# Nanobody designs against an Imm30 family immunity protein

The target is an Imm30 family immunity protein from Nostoc sp.

Target sequence: MNQNNLLAILRQNRLMQTQQQVTDFENALAEIANNPEQQNLSAYHLILDGQCQQPEVMFSLIDFLESFDIEEQIAAFIKVVPQLMINAPEWTKIIHDRILNDDSAFM

Starting nanobody, numbered sequentially along the chain: QVQLVESGGGLVRTGGSLRLSCAASGSTSDIMLWKWYRQAPGLQREWIATIFRSGNTRYASSVEGRFTGSRENEETVYLYLNNLEPEDTAVYYCEVFNLKERQSYWGQGTQVTVSS

Modelled complex:
Amino acid sequence: MNQNNLLAILRQNRLMQTQQQVTDFENALAEIANNPEQQNLSAYHLILDGQCQQPEVMFSLIDFLESFDIEEQIAAFIKVVPQLMINAPEWTKIIHDRILNDDSAFM
Amino acid sequence: QVQLVESGGGLVRTGGSLRLSCAASGSTSDIMLWKWYRQAPGLQREWIATIFRSGNTRYASSVEGRFTGSRENEETVYLYLNNLEPEDTAVYYCEVFNLKERQSYWGQGTQVTVSS
Repeated sequence: MNQNNLLAILRQNRLMQTQQQVTDFENALAEIANNPEQQNLSAYHLILDGQCQQPEVMFSLIDFLESFDIEEQIAAFIKVVPQLMINAPEWTKIIHDRILNDDSAFM
Repeated sequence: QVQLVESGGGLVRTGGSLRLSCAASGSTSDIMLWKWYRQAPGLQREWIATIFRSGNTRYASSVEGRFTGSRENEETVYLYLNNLEPEDTAVYYCEVFNLKERQSYWGQGTQVTVSS
């Protein structure tokens, strides 16, 4: 399945109000993680949603975002911080704080 | 880098039960998900279960309702095999996906033999 379709599945299911939404989200995220596209890293960040009903699954998305090189993650994150502060302020704070605690980010 | 050891296989009669374990060491905090597979002699390896970091699970239709996967912690998952049939005879393998490395790791397998 191509990356645009996988991103659409994440967007459609990110509230995780049903078990089917959780299943579809986790399957799509696993498929993306197996062969991610770096140019989509800002778009992957924009999947974060403060209204998600399954925060432990949303943490899997954060783990995925943090699996990229720290410089790449920072560059993509900065581009979308204004939108993330609207849609997912608490998740944005978590990412920001974890970047500050990463020693490699300051090298 | 993750090293995996499966255990808990053995000989059991039809209708019996076993619990398989998969123990990981190394970069276990980077494990995104765990999969169970099985391979009977002369057949292709068959996916049978996925256990996500969240604790959620998926199963192949061939085992759904009979097999149950669970995650104990970052290092260990189990697969409970119930109502075993001779057709379940296989080597059972655990696979993990390390998210930071984008790399899968496999264990050596554990033999399950179901006698009539």

All structures and outcomes here are computational predictions, not measurements.

## Design 1: R102G

Binder R102, in CDR3, lies against target P36 and hydrogen-bonds to target S67. Glycine removes its side chain. Predicted affinity falls sharply, and the starting sequence remains the parent. No reliable binding pose emerges, suggesting that the arginine helps anchor CDR3.

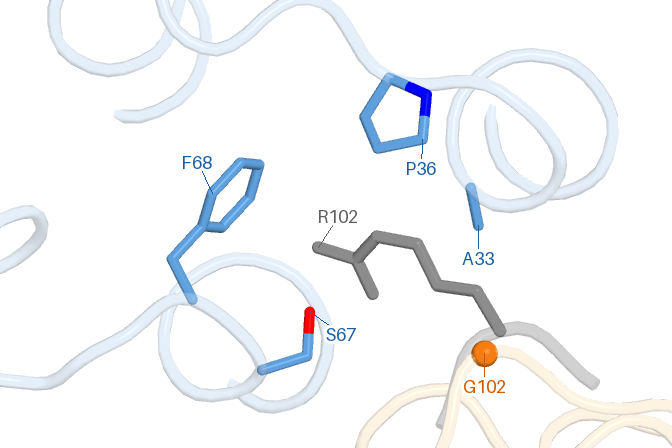
R102G overlaid on the parent pose near target P36 and S67, with the old side chain gray, the new residue orange and target residues blue. These views use one predicted model apiece and draw its polar contacts as dashes; only those that persist from model to model count as bonds in the text.

## Design 2: R102Y

Tyrosine offers a ring and a hydroxyl where binder R102 meets target P36 and S67. The design underperforms badly in silico and is set aside. Its placement is uncertain; perhaps a rigid ring cannot reproduce arginine's flexible reach.

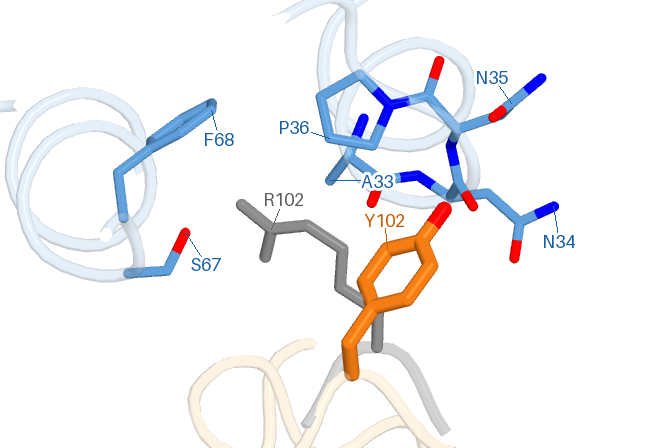
R102Y overlaid on the parent pose near target P36, S67 and F68.

## Design 3: F97Y and R102T

Binder F97, also in CDR3, rests on target A33 and N34. It gains a hydroxyl, while threonine shortens binder R102 beside target P36 and S67. Predicted affinity decreases steeply, so the parent stays. No dependable complex is modelled. Losing the arginine could suffice, leaving the effect of F97Y unknown.

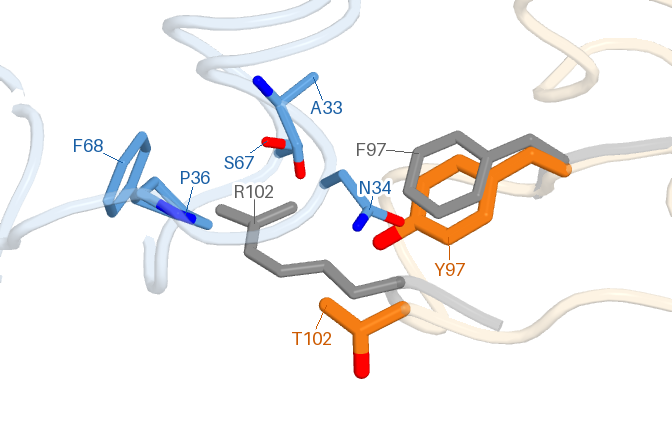
F97Y and R102T overlaid on the parent pose near target A33, N34, P36 and S67.

## Design 4: L33A

Binder L33, in CDR1, only grazes target A30, and alanine trims it to a methyl group. The replacement is expected to reduce affinity and is dropped. Binder A33 makes no steady target contact. In CDR2, binder F52 picks up target N27, while binder N56 stops packing against target E26. The leucine may therefore support neighboring residues despite its small direct contribution.

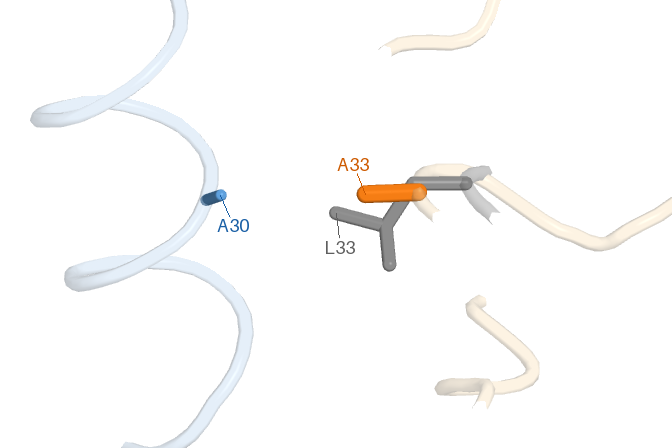
L33A beside target A30.

## Design 5: N56Y and F97M

Binder N56 both touches and hydrogen-bonds to target E26, and binder F97 covers target A33 and N34. They become tyrosine and methionine, respectively. The pair is far inferior by the score and is discarded. With no trustworthy pose, crowding near target E26 and loss of the flat ring at binder position 97 are both possible causes.

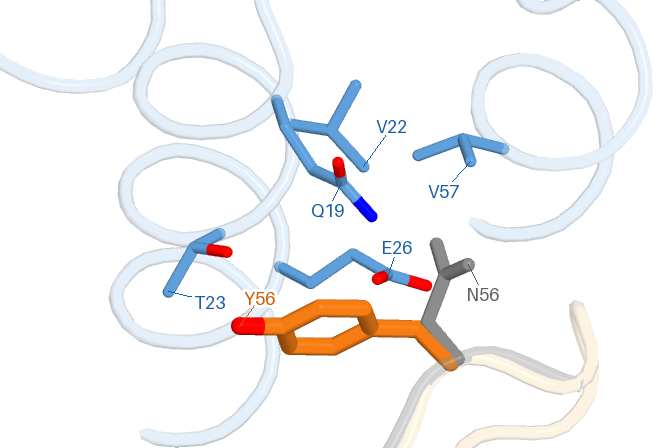
N56Y overlaid on the parent pose near target V22, T23 and E26.

## Design 6: R58Y

Binder R58, in CDR2, lies along T23 and N27 of a target helix. Tyrosine substitutes a neutral ring for its charged chain. Predicted affinity rises substantially, and this becomes the parent sequence. Binder Y58 keeps target T23, gives up N27 and hydrogen-bonds to E26, while binder F52 gains target A30. The benefit could come from these contacts or simply from removing a poorly suited arginine.

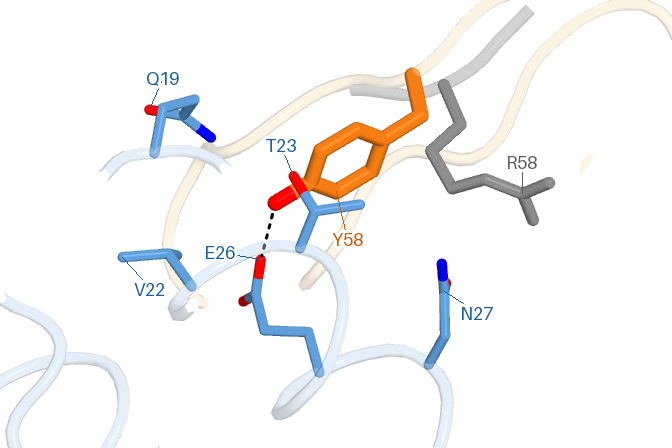
R58Y beside target T23, E26 and N27.

## Design 7: F52W and S54R

In CDR2, binder F52 contacts target E26 and A30, and binder S54 hydrogen-bonds to target E26. Both replacements add bulk. Together they are expected to reduce affinity greatly, and neither is kept. The model finds no convincing pose. Although arginine could pair with glutamate, one or both larger side chains may not fit.

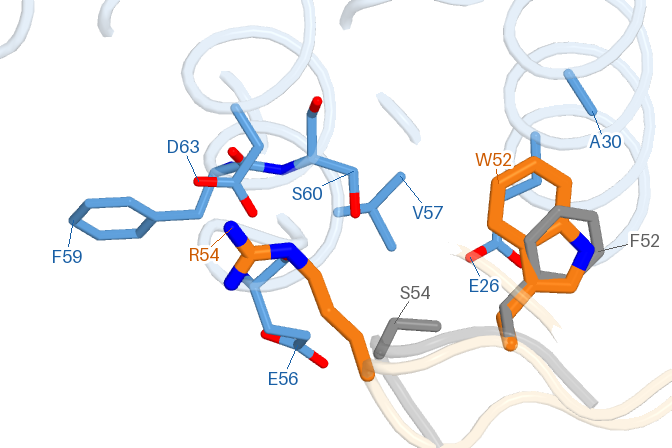
F52W and S54R overlaid on the parent pose near target E26, A30, E56 and V57.

## Design 8: R102L

Leucine puts a purely hydrocarbon side chain where binder R102 touches target P36 and hydrogen-bonds to target S67. Predicted affinity decreases markedly, leaving the parent unchanged. The pose is again unresolved. Taken with glycine and tyrosine, this suggests that the site needs arginine's combination of length and a charged, hydrogen-bonding tip.

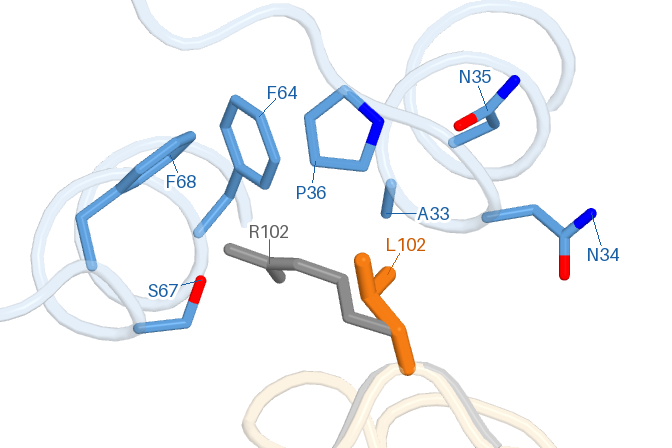
R102L overlaid on the parent pose near target P36, F64 and S67.

## Design 9: F52Y

This replacement adds just a hydroxyl to binder F52, whose ring sits against target E26 and A30. It underperforms by a wide margin in silico and is not retained. No reliable pose is available to explain why, but the ring's tip may lack room or a hydrogen-bond partner for the added group.

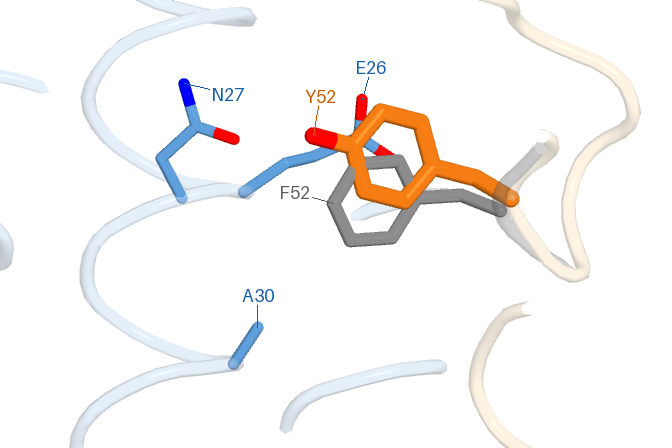
F52Y overlaid on the parent pose near target E26, N27 and A30.

## Design 10: M32F and L33F

In CDR1, binder M32 contacts target L29, A30 and A33, while binder L33 brushes target A30. Both become phenylalanine. Predicted affinity increases, and the pair enters the parent sequence. Binder F32 keeps target L29 and A33 and exchanges A30 for S60, while binder F33 settles onto target A30. The rings plausibly cover this largely nonpolar helical surface more fully, though their individual contributions cannot be separated.

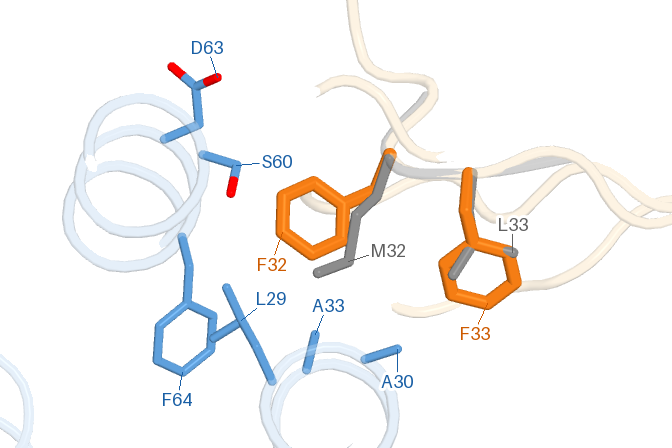
M32F and L33F beside target L29, A30, A33 and S60.

## Design 11: Y58A

Binder Y58 leans on target T23 and E26 and hydrogen-bonds to the latter. Alanine removes both ring and hydroxyl. The design is superior by the score and becomes the parent.

Binder A58 only skims target T23 and N27. Binder F52 shifts from target A30 to N27, and binder N56 trades packing against target E26 for V22 while keeping its hydrogen bond. The tyrosine's contacts thus appear dispensable. Both replacements at this position may gain from arginine's absence, with alanine also letting CDR2 settle more comfortably.

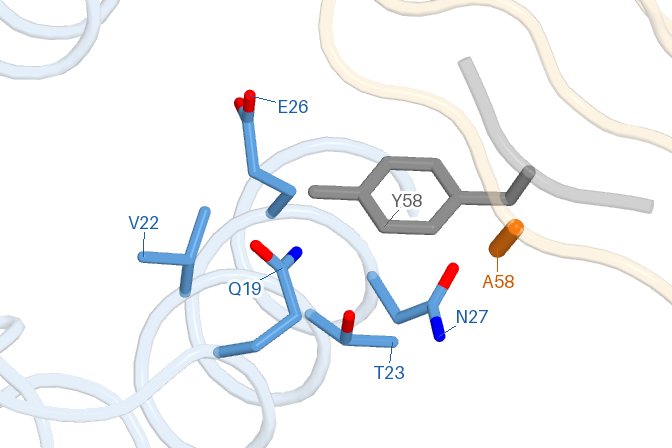
Y58A beside target V22, T23, E26 and N27.

## Design 12: F33S and F97L

Binder F33 covers target A30, and binder F97 covers target A33 and N34. Serine and leucine remove both rings. Predicted affinity falls steeply, so the parent is retained. No credible pose results. Reduced nonpolar coverage of the target helix is a likely cause, but neither replacement can be singled out.

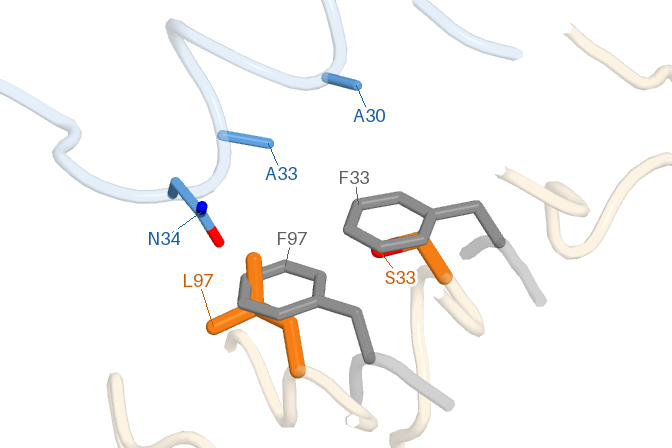
F33S and F97L beside target A30, A33 and N34.

## Design 13: R53S and F97L

Binder R53, in CDR2, forms a salt bridge with target D63 and here becomes serine. Leucine replaces binder F97 beside target A33 and N34. The combination is inferior by the score and is not adopted.

Binder S53 hydrogen-bonds to target S60, and binder L97 retains only target A33. Elsewhere, binder F33 reaches target N34, binder R102 adds packing against target S67, and binder N56 loses target V22. The new contacts apparently do not compensate for the lost salt bridge, the smaller side chain at position 97, or both.

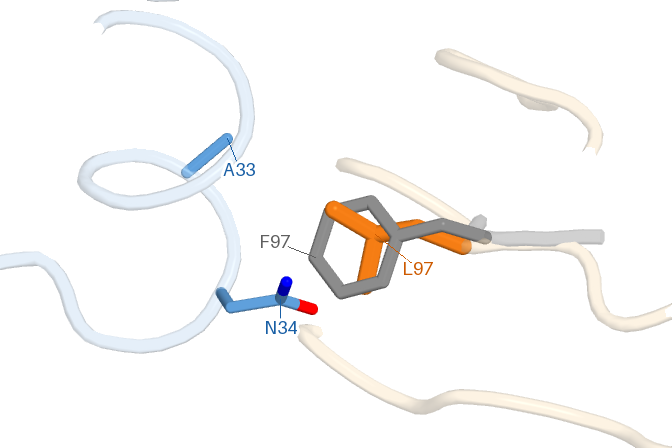
F97L beside target A33 and N34.

## Design 14: F32M and S54G

Binder F32, against target L29, A33 and S60, returns to methionine. Glycine replaces binder S54, which hydrogen-bonds to target E26 and in this parent also touches target E56 and V57. Predicted affinity decreases greatly, and the parent stands. The pose is uncertain. Because earlier parents accommodate methionine, suspicion falls on the lost serine contacts and glycine's flexibility, although S54G is not tested alone.

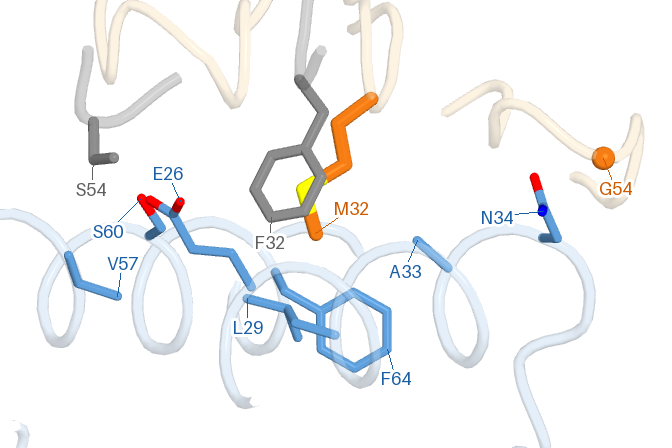
F32M and S54G beside target E26, L29, A33, V57 and S60.

## Design 15: F52H and L99N

Binder F52 now rests on target E26 and N27, while binder L99, in CDR3, nestles against target D63, F64 and S67. Histidine and asparagine make both positions more polar. The pair underperforms severely in silico and is dropped. No well-defined complex is predicted, possibly because burying polar groups at either site costs more than it returns.

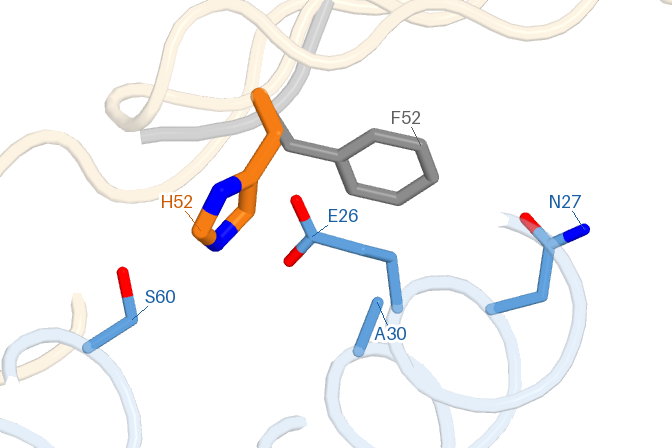
F52H overlaid on the parent pose near target E26, N27 and A30.

## Design 16: F97L and R102Y

Leucine replaces binder F97 at target A33 and N34, and tyrosine replaces binder R102 at target P36 and S67. The combination is expected to reduce affinity drastically, and the parent is kept. No reliable pose is found. R102Y has this effect alone in design 2, whereas design 13 holds a pose with F97L, making arginine's loss the likelier cause.

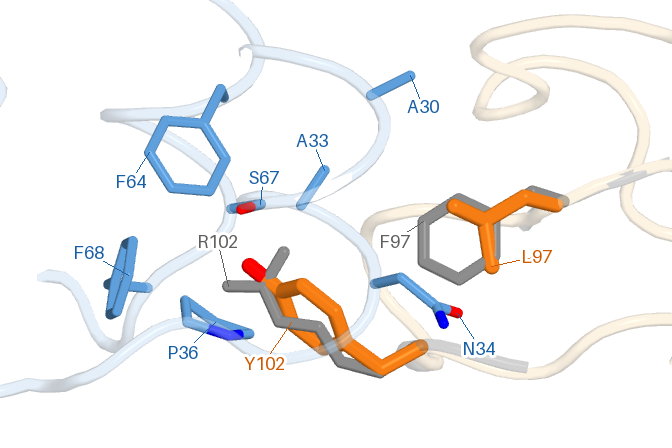
F97L and R102Y overlaid on the parent pose near target A33, N34, P36 and S67.

## The resulting sequence

Design 11 is the best overall, carrying M32F, L33F and R58A relative to the start. Its predicted affinity is far higher than the starting nanobody's, and its interface is modelled with confidence.

Final sequence: QVQLVESGGGLVRTGGSLRLSCAASGSTSDIFFWKWYRQAPGLQREWIATIFRSGNTAYASSVEGRFTGSRENEETVYLYLNNLEPEDTAVYYCEVFNLKERQSYWGQGTQVTVSS

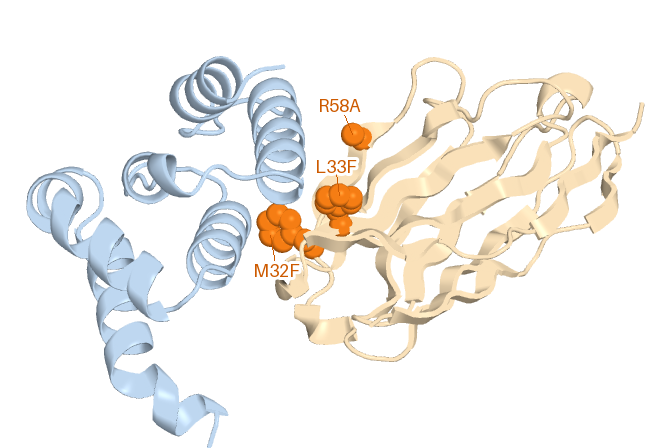
The whole final complex, with the target pale blue, the binder pale orange and side chains that differ from the start as orange spheres.

## What this target wants from a binder

The predictions favor nonpolar coverage of the target's helices: phenylalanines at binder positions 32, 33 and 97 over target L29, A30, A33 and N34, and leucine at binder position 99 against target F64. Binder position 52 prefers phenylalanine beside target E26 and N27, where even an added hydroxyl is strongly disfavored.

Polar contacts complete the modelled interface. The clearest preference is for binder R102, reaching target P36 and S67. The predictions also favor keeping binder R53 paired with target D63, and the compact binder S54 and N56 hydrogen-bonded to target E26, though that evidence comes from paired replacements.

At binder position 58, alanine is favored over tyrosine, and both over arginine, so more contacts do not always mean higher predicted affinity. The changes to avoid, by these predictions, are replacing binder R102, shrinking binder position 33, and adding bulk or polarity at binder position 52.